Fitting a minibinder to a Nitrospinota response regulator

How can a small helical protein cover exposed hydrophobic side chains while also satisfying the charges and backbone polar groups around them? That is the problem posed by this site on a response regulator transcription factor from Nitrospinota. Burying nonpolar surface is generally favorable, but a polar group that loses its water needs a new partner.

The target sequence, which may be one domain of the protein, is: MNNFITKNIRIIIADDHAVVRKGLVQIIDETPDMELIYQAGDGDEVLEKLPGLDVDVLLLDINMPGQTGWEVMQKVYNDHPDIKVVILSVSSEENYAKQFYKAGAAGYLTKDSAPEQLVEAIRKVADGGIYISQNFAEKMVSSLSSASDKALHENLSPRELQIFCMIGAGKTLTEIAKELELGVGTVGTYRSRILAKTTLKNNAQITNYAFKNNLVQ

The starting binder, 64 residues long, is: SKRERINAIIEILIRAMQVEYDVEEEAERRGMSGKPLRKLEEARRIVKEMEKELGREIDRILRQ

Co-folded model of the target and the binder:
Amino acid sequence: MNNFITKNIRIIIADDHAVVRKGLVQIIDETPDMELIYQAGDGDEVLEKLPGLDVDVLLLDINMPGQTGWEVMQKVYNDHPDIKVVILSVSSEENYAKQFYKAGAAGYLTKDSAPEQLVEAIRKVADGGIYISQNFAEKMVSSLSSASDKALHENLSPRELQIFCMIGAGKTLTEIAKELELGVGTVGTYRSRILAKTTLKNNAQITNYAFKNNLVQ
Amino acid sequence: SKRERINAIIEILIRAMQVEYDVEEEAERRGMSGKPLRKLEEARRIVKEMEKELGREIDRILRQ
């Protein structure tokens, strides 16, 4: 006698790229322990539907129109803590993955690797774990074994990080002072602290670091 | 396997960073001062200490 297998993992996908979404939906449909509950094309639609649905895993594209993937992730983390979020991104894992994990994501997949890794990631996060790709694991190992540039920017204060990113985007100290309603001398003091904490030597190195670490868009 | 052990260590660190983030969000809501700020500074110190200890454990695993 064969027991009827019930679908155990209930999934929502939120991605505005129809071809990518259809490909991932097909993989889910072919997987016996998974059930696609809803497909959303934007972040507002996700947030509108979630309260009425019993969902285990949200596959979330960070580049949807409407509310950003970051905003959707924070809202889900705060309001629906039992839902496990797996981020889908075109960006490399070294770009934003650590920040999304820190903010509560249970997994992070690039869209080009997602078809091969999707089933393992969904099962891992539905079981309460965190899905960690080999590439991200190698990056984390490297970061933990040495003083890395990423660790250094993580030690900046909130205002220092704000100013760091503005310098990295090419803004002058005068422009920064105007935008933040600070004295130029005060911004200069923040810049000096940033250079000391990061051991970077000039604005060009700040810019290069910020782009390499995707701290600027 | 070595990979599974390393991934478990990384998961521990991610969980600690998530707690730090929760404390940071609370401190920001309360103005980044006083007791909420002191709690954030302590959480950051704890995560930094965990990074050192977990880094040493990863190094031991890789040498085996």
């Amino acid at each position: 006698m064969n027991n009827f297998i019930t679908k155990n993992i209930r999934i929502i996908i939120a991605d505005d790229h129809a071809v990518v979404r259809k490909g991932l939906v097909q993989i889910i449909d072919e997987t016996p322990d998974m059930e696609l509950i809803y497909q959303a094309g934007d972040g507002d639609e996700v947030l509108e539907k979630l309260p009425g649905l019993d969902v285990d895993v949200l596959l979330l594209d960070i580049n949807m129109p409407g509310q950003t993937g970051w905003e959707v992730m924070q809202k889900v983390y705060n309001d629906h803590p039992d839902i496990k979020v797996v981020i889908l991104s075109v960006s490399s894992e070294e770009n934003y993955a650590k920040q999304f994990y820190k903010a509560g994501a249970a997994g992070y997949l690039t869209k080009d690797s997602a078809p091969e890794q999707l089933v393992e990631a969904i099962r891992k996060v539905a079981d309460g774990g965190i899905y960690i790709s080999q590439n991200f694991a190698e990056k984390m190992v490297s970061s933990l074994s040495s003083a890395s540039d990423k660790a250094l920017h993580e030690n900046l204060s909130p205002r220092e990080l704000q100013i760091f990113c503005m310098i990295g985007a090419g803004k002058t100290l005068t422009e920064i002072a105007k935008e933040l309603e600070l004295g130029v001398g005060t911004v200069g003091t923040y810049r000096s602290r940033i250079l000391a904490k990061t051991t970077l030597k000039n604005n060009a190195q700040i810019t290069n670091y910020a782009f390499k670490n995707n701290l600027v868009q | 396997s070595k990979r599974e052990r390393i991934n478990a260590i990384i998961e521990i660190l991610i969980r600690a960073m998530q707690v730090e983030y929760d404390v940071e969000e609370e401190a920001e809501r309360r103005g980044m001062s006083g007791k909420p700020l002191r709690k954030l500074e302590e959480a950051r110190r704890i995560v930094k200490e965990m990074e050192k200890e977990l880094g040493r454990e990863i190094d031991r695993i890789l040498r085996q």

All structures and binding effects here are predicted by computation, and none is measured in an experiment.

At the start, the binder's first helix makes most of the contacts. Its Ile10, Leu13 and Ile14 cover a patch that includes the target's Ile130, Ile132, Met140 and Leu144, while its Arg15 and Gln18 hydrogen-bond to the target's backbone. Each variant makes one or two swaps in the working design, meaning the best design so far.

What happens with Q18A in the first helix and I58L in the second? Predicted affinity falls sharply. The binder's Gln18 hydrogen-bonds to the backbone of target Tyr101 and rests against Lys102 and Gly104, while binder Ile58 touches target Val141. The variant cannot be placed reliably on the target. Alanine's lack of reach and polarity is a plausible cause, though the reshaped side chain at 58 may contribute.

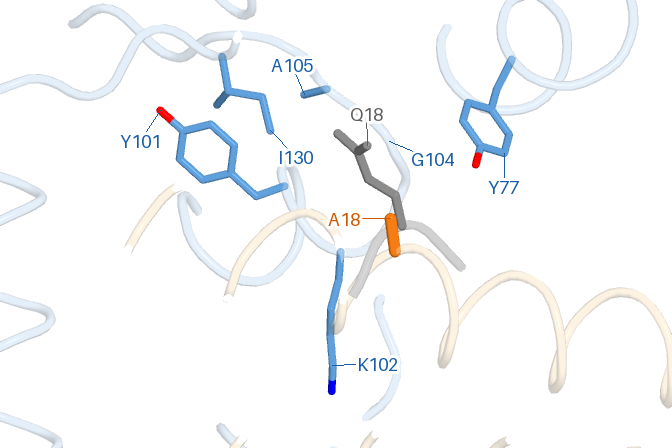
The Q18A swap, with the old side chain in gray, the new one in orange, and target residues including Tyr101, Lys102 and Gly104 in blue. The close-ups each come from a single predicted structure, whose polar contacts are dashed; the text follows the consensus of the predictions, so the two can differ.

How does E11Y fare on its own? It is expected to hurt. Glu11, in the binder's first helix, lies against target Ile130, and with tyrosine there the binding arrangement becomes uncertain. A ring might seem a natural partner for isoleucine, but it may fit less easily than a flexible, charged chain.

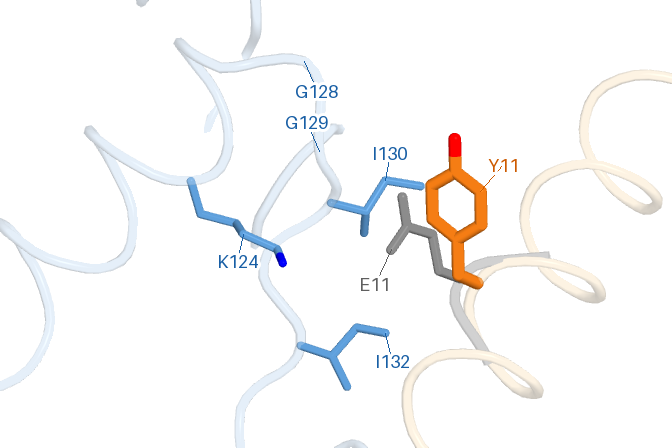
E11Y beside target Lys124, Ile130 and Ile132.

And E11L, at the same position? Predicted affinity falls steeply, and no dependable complex emerges to show whether the contact with target Ile130 survives. Leucine is smaller than tyrosine, so bulk alone is an unlikely explanation. Both swaps remove a carboxylate, which suggests that the charge matters in a way the packing contact does not reveal.

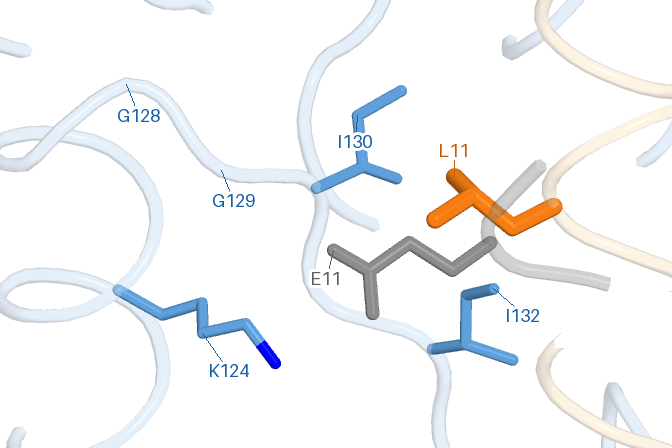
E11L with target Lys124, Gly128 and Ile130.

What comes of pairing I14Y with R44I? The pair is expected to hurt badly. Binder Ile14 nestles among target Tyr101, Ile130 and Ile132, whereas Arg44 in the binder's second helix has no stable partner on the target. The variant's own contacts are unresolved. Tyrosine could overcrowd the hydrophobic cluster, but this pair cannot separate the two effects.

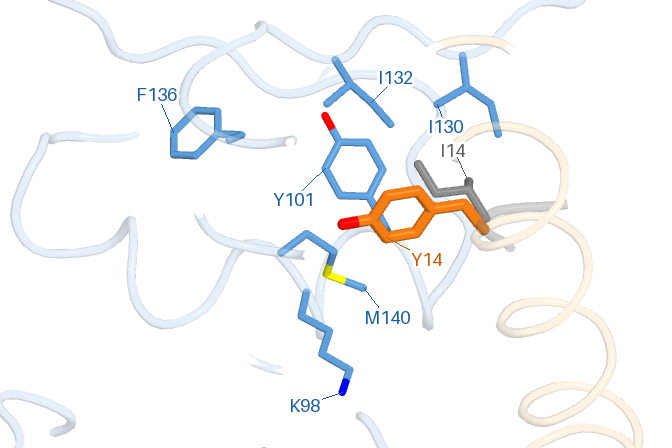
I14Y among target Tyr101, Ile130 and Ile132.

What if E11H is combined with D22E? Predicted affinity falls, and the binder's position is left in doubt. Besides altering the residue against target Ile130, this variant lengthens binder Asp22, which touches and hydrogen-bonds to target Tyr77. An extra methylene could misalign that bond, and histidine again removes the negative charge at 11. Either or both could be responsible.

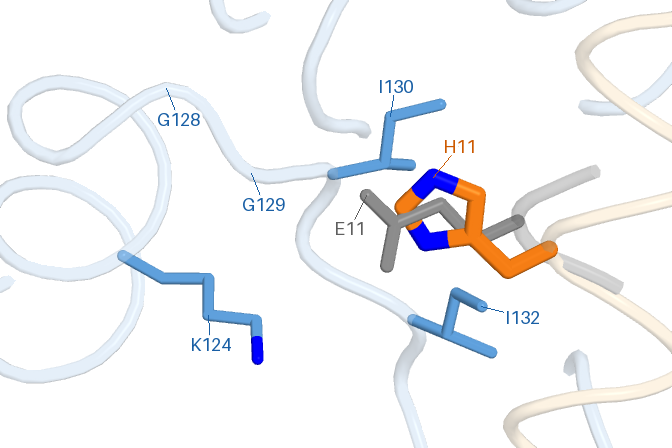
E11H near target Lys124, Gly129 and Ile130.

Does E51G, in the second helix, make a difference? Predicted affinity stays about level. Binder Glu51 leans on target Leu144, which glycine only grazes, so this contact appears to contribute little. The swap is not carried forward.

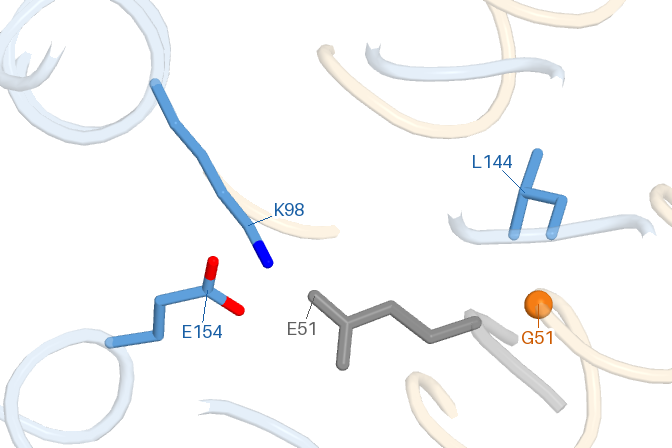
E51G with target Lys98, Leu144 and Glu154.

What about E24F together with E51G? This combination is expected to hurt. Glu24, in the binder's first helix, has no lasting target contact in the working design, and the variant yields no trustworthy arrangement. Since giving up Glu51's contact with target Leu144 is tolerated alone, suspicion falls on phenylalanine or the combination, although the contacts offer no reason.

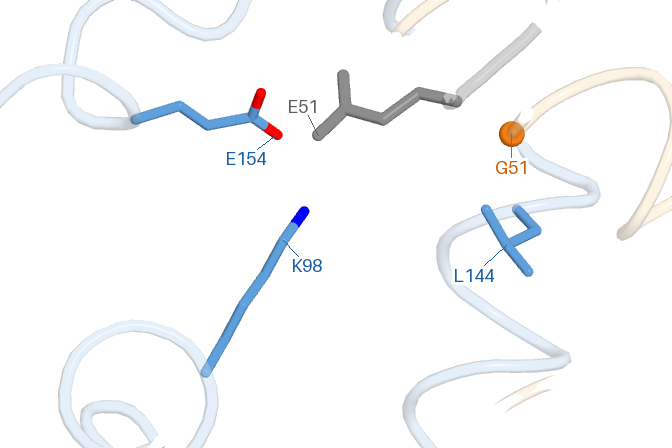
The E51G half of the pair, near target Lys98, Leu144 and Glu154.

How does the first helix respond to E20A? Predicted affinity is essentially unchanged, and the working design stays. Binder Glu20 forms a salt bridge with target Lys102 that alanine cannot make. Meanwhile, binder Met17 comes against that lysine and binder Gln18 gains a hydrogen bond to the backbone of target Ala105. These may compensate, or the bridge may be worth little, as is common for exposed ion pairs.

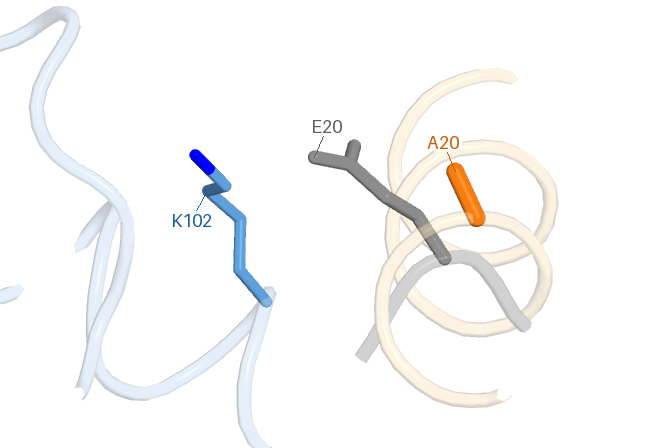
E20A beside target Lys102.

Where do Q18M and E51L lead together? Predicted affinity falls a long way, and the complex can no longer be modelled with confidence. Methionine roughly matches binder Gln18 in size but lacks the amide that bonds to the backbone of target Tyr101. Leucine replaces the binder glutamate resting on target Leu144. Because position 51 tolerates glycine, the swap at 18 is the likelier cause, though neither is tested alone.

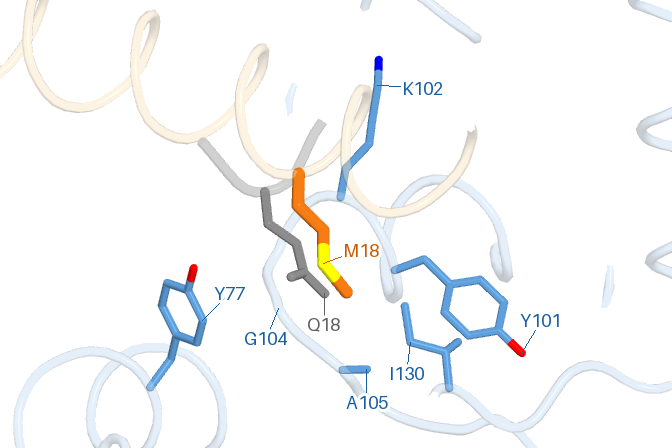
Q18M near target Tyr101, Lys102 and Gly104.

What does M17Y do in the first helix? Predicted affinity rises sharply, and this becomes the working design. Where binder Met17 touches target Lys98, tyrosine lies against both Lys98 and Lys102. An aromatic face suits lysine's long hydrocarbon stem and terminal positive charge, which may explain the gain.

Elsewhere, binder Gln18 adds a hydrogen bond to the backbone of target Ala105, and binder Glu28 meets target Tyr190 through packing and a hydrogen bond. The salt bridge from binder Glu20 disappears.

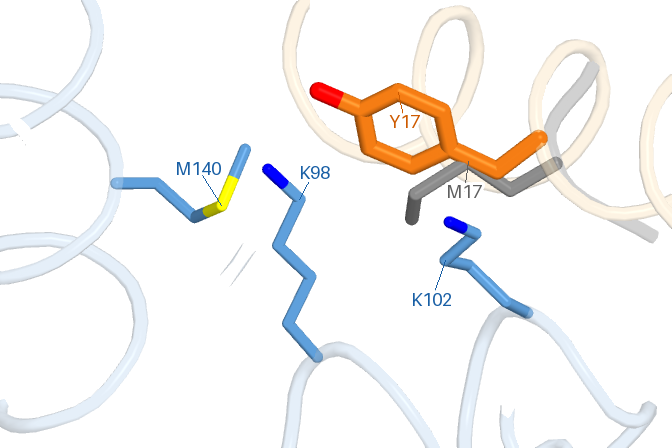
M17Y with target Lys98, Lys102 and Met140.

How do the neighboring swaps I14V and R15A play out? They are expected to hurt severely, and the variant has no reliable placement. Valine trims a carbon from binder Ile14 where it meets target Tyr101, Ile130 and Ile132. Alanine removes the side chain of binder Arg15, which lies along target Ile130 and hydrogen-bonds to the backbone of Gly128. Both probably loosen the fit over the same patch, but their shares are unknown.

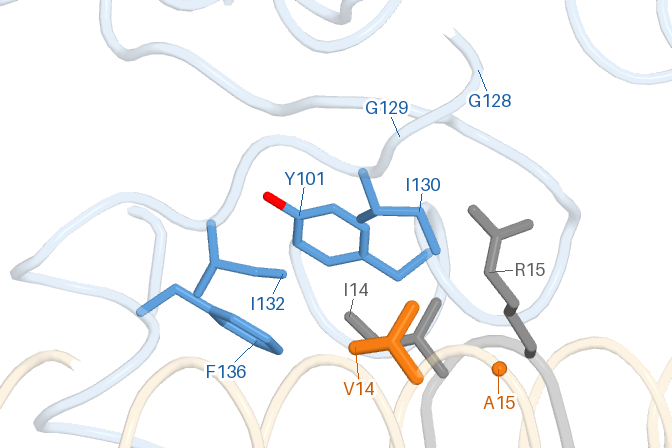
I14V and R15A beside target Tyr101, Gly128, Ile130 and Ile132.

What follows from E20D with E24R? Predicted affinity falls steeply. Neither glutamate nor aspartate at binder position 20 holds a persistent contact. Binder Glu24 now sits near target Glu160, so reversing its charge might look helpful, yet arginine finds no stable partner. Binder Glu28 also stops packing against target Tyr190, and binder Arg44 is no longer close to the like-charged target Lys197. This side of the interface may shift, but the contacts do not fully explain so large a loss.

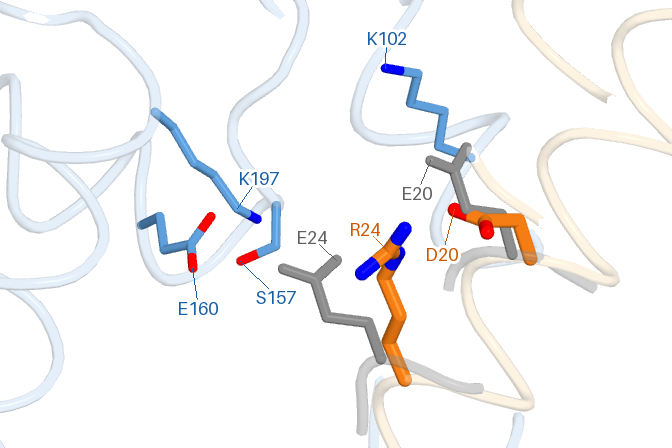
E24R and E20D with target Lys102, Ser157, Glu160 and Lys197.

What is the effect of I14Y by itself? It is expected to hurt greatly. Binder Ile14's close fit against target Tyr101, Ile130 and Ile132 gives way to an uncertain arrangement. With no second swap to share responsibility, the loss belongs to tyrosine, whose long ring and polar hydroxyl probably do not suit this compact hydrophobic seat.

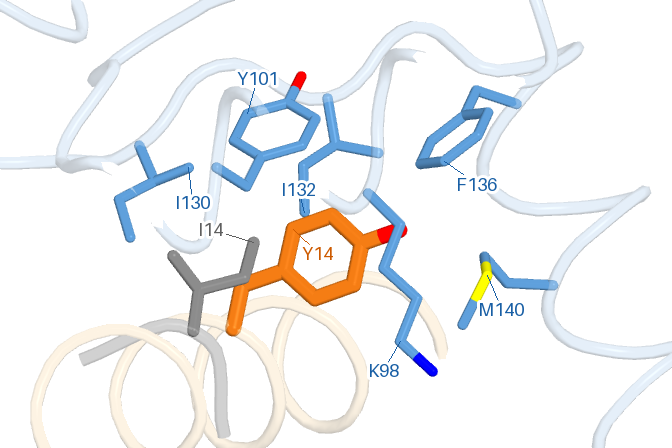
I14Y alongside target Tyr101, Ile130, Ile132 and Phe136.

How does Y17L compare with the working design? Predicted affinity falls. Like binder Tyr17, leucine touches target Lys98 and Lys102, and binder Glu20 even regains its salt bridge to Lys102. Merely reaching both lysines therefore seems insufficient. Tyrosine's predicted advantage over both leucine and methionine suggests that the aromatic side chain itself matters.

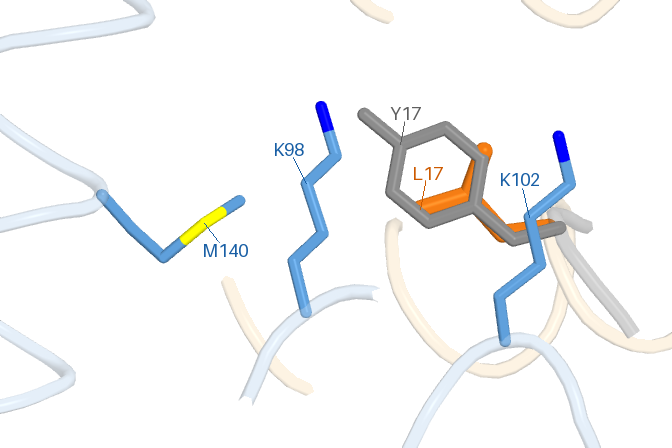
Y17L next to target Lys98 and Lys102.

What happens when E28Y accompanies R44E? The pair is expected to help substantially, and both swaps join Tyr17 in the working design. Late in the binder's first helix, Glu28 touches and hydrogen-bonds to target Tyr190. Tyrosine gives up that bond but spreads across target Arg159, Leu182 and Tyr190, and hydrogen-bonds to Arg159. In the second helix, binder Arg44 faces the like charge of target Lys197, whereas glutamate forms salt bridges with both Lys197 and Arg193, despite lying near target Glu160.

Binder Tyr21 and Glu24 also settle against target Arg159, and Glu24 gains a hydrogen bond to target Tyr190. Broader packing and better charge matching are both plausible sources of the gain, and neither swap can be credited alone.

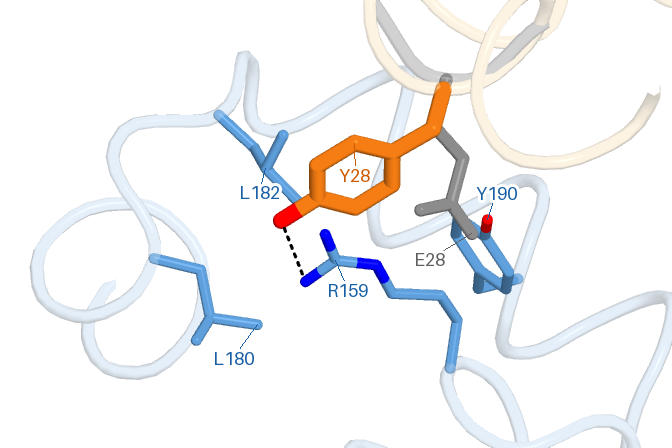
E28Y, with the old binder laid onto the new pose, among target Arg159, Leu180, Leu182 and Tyr190.

What does E24K do in this setting? Predicted affinity falls sharply. Although close to target Glu160, binder Glu24 hydrogen-bonds to target Ser157 and Tyr190 and rests on Arg159. Lysine maintains none of these contacts. Target Arg159 also loses its packing with binder Tyr21, its salt bridge with binder Glu25 and its hydrogen bond with binder Tyr28. The carboxylate appears to support a network worth more than the nearby repulsion costs.

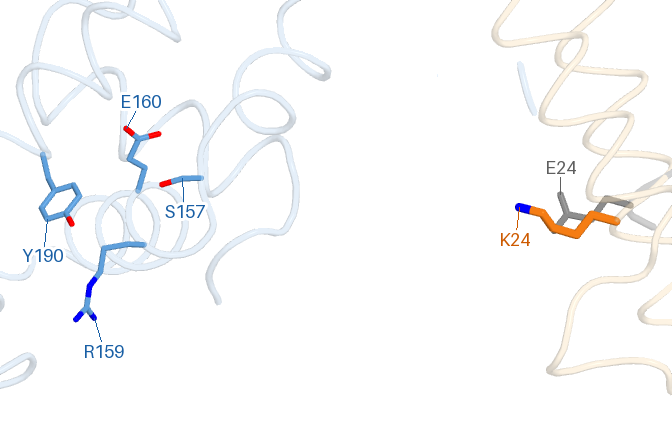
E24K amid target Ser157, Arg159, Glu160 and Tyr190.

How does Q18Y turn out? Predicted affinity holds roughly steady, so glutamine stays. Tyrosine keeps binder Gln18's contact with target Gly104 and its bond to the Ala105 backbone, loses those with Lys102 and Tyr101, and reaches Ile130. Binder Tyr21 trades target Lys102 and Arg159 for Tyr77, binder Glu25 hydrogen-bonds to target Asn78, and binder Glu51 pairs with target Lys98. Gains and losses seem to balance. Unlike alanine and methionine, tyrosine can donate a side-chain hydrogen bond, which may be why it is tolerated.

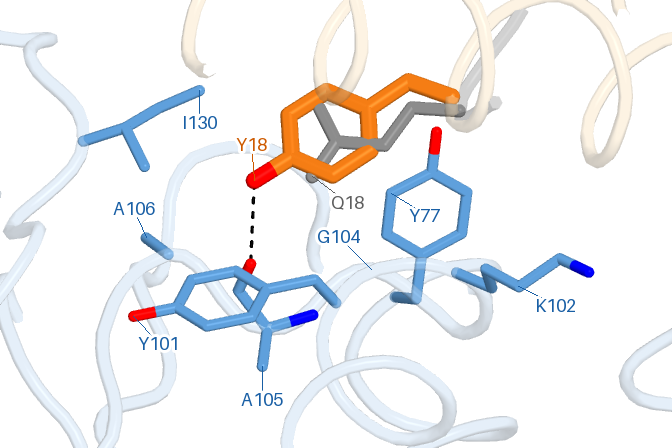
Q18Y with target Tyr101, Gly104, Ala105 and Ile130.

And D59Q, in the second helix? It is expected to make little difference and is not kept. Binder Asp59 only brushes target Ser145 in the working design, and glutamine makes similarly faint contact with Ser145 and Val141. The position appears too peripheral for this change to count.

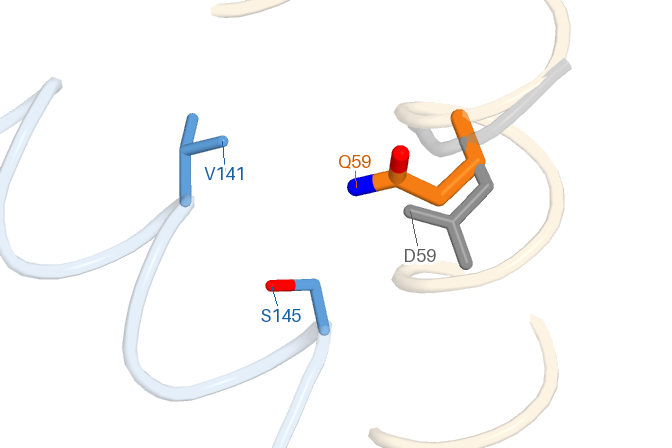
D59Q near target Val141 and Ser145.

The best design overall carries M17Y, E28Y and R44E. Its interface is modelled with confidence, and its predicted affinity is far above that of the starting binder.

Its sequence is: SKRERINAIIEILIRAYQVEYDVEEEAYRRGMSGKPLRKLEEAERIVKEMEKELGREIDRILRQ

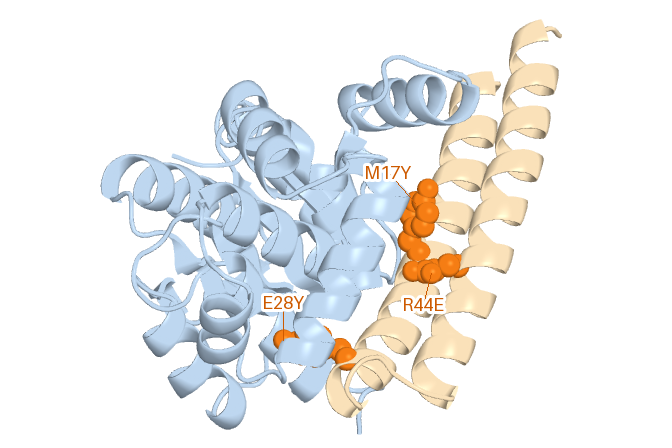
The whole final complex, with the target in pale blue, the binder in pale orange, and the side chains that differ from the start as orange spheres.

What, then, does this target want from a binder? The predictions favor a first helix that lays aliphatic side chains at 10, 13 and 14 over the target's hydrophobic patch, with isoleucine rather than tyrosine at 14, the only one of the three varied here. Around them they favor glutamate at 11, arginine at 15 and a hydrogen-bond donor at 18 that reaches the target's backbone, though the evidence for the last two rests largely on paired swaps. Position 17 does best with tyrosine against target Lys98 and Lys102, while binder Tyr21 and Asp22 continue the interface toward target Gln74 and Tyr77.

Farther along, the predictions favor binder Tyr28 and Glu44 together, the ring against target Arg159, Leu182 and Tyr190 and the acid facing Arg193 and Lys197. Binder Glu24 is best kept as a hydrogen-bond acceptor, and a positive charge there is best avoided despite the neighboring target Glu160. Binder positions 20, 51 and 59 each tolerate the single swap tested alone, so their side chains appear to add little to predicted affinity.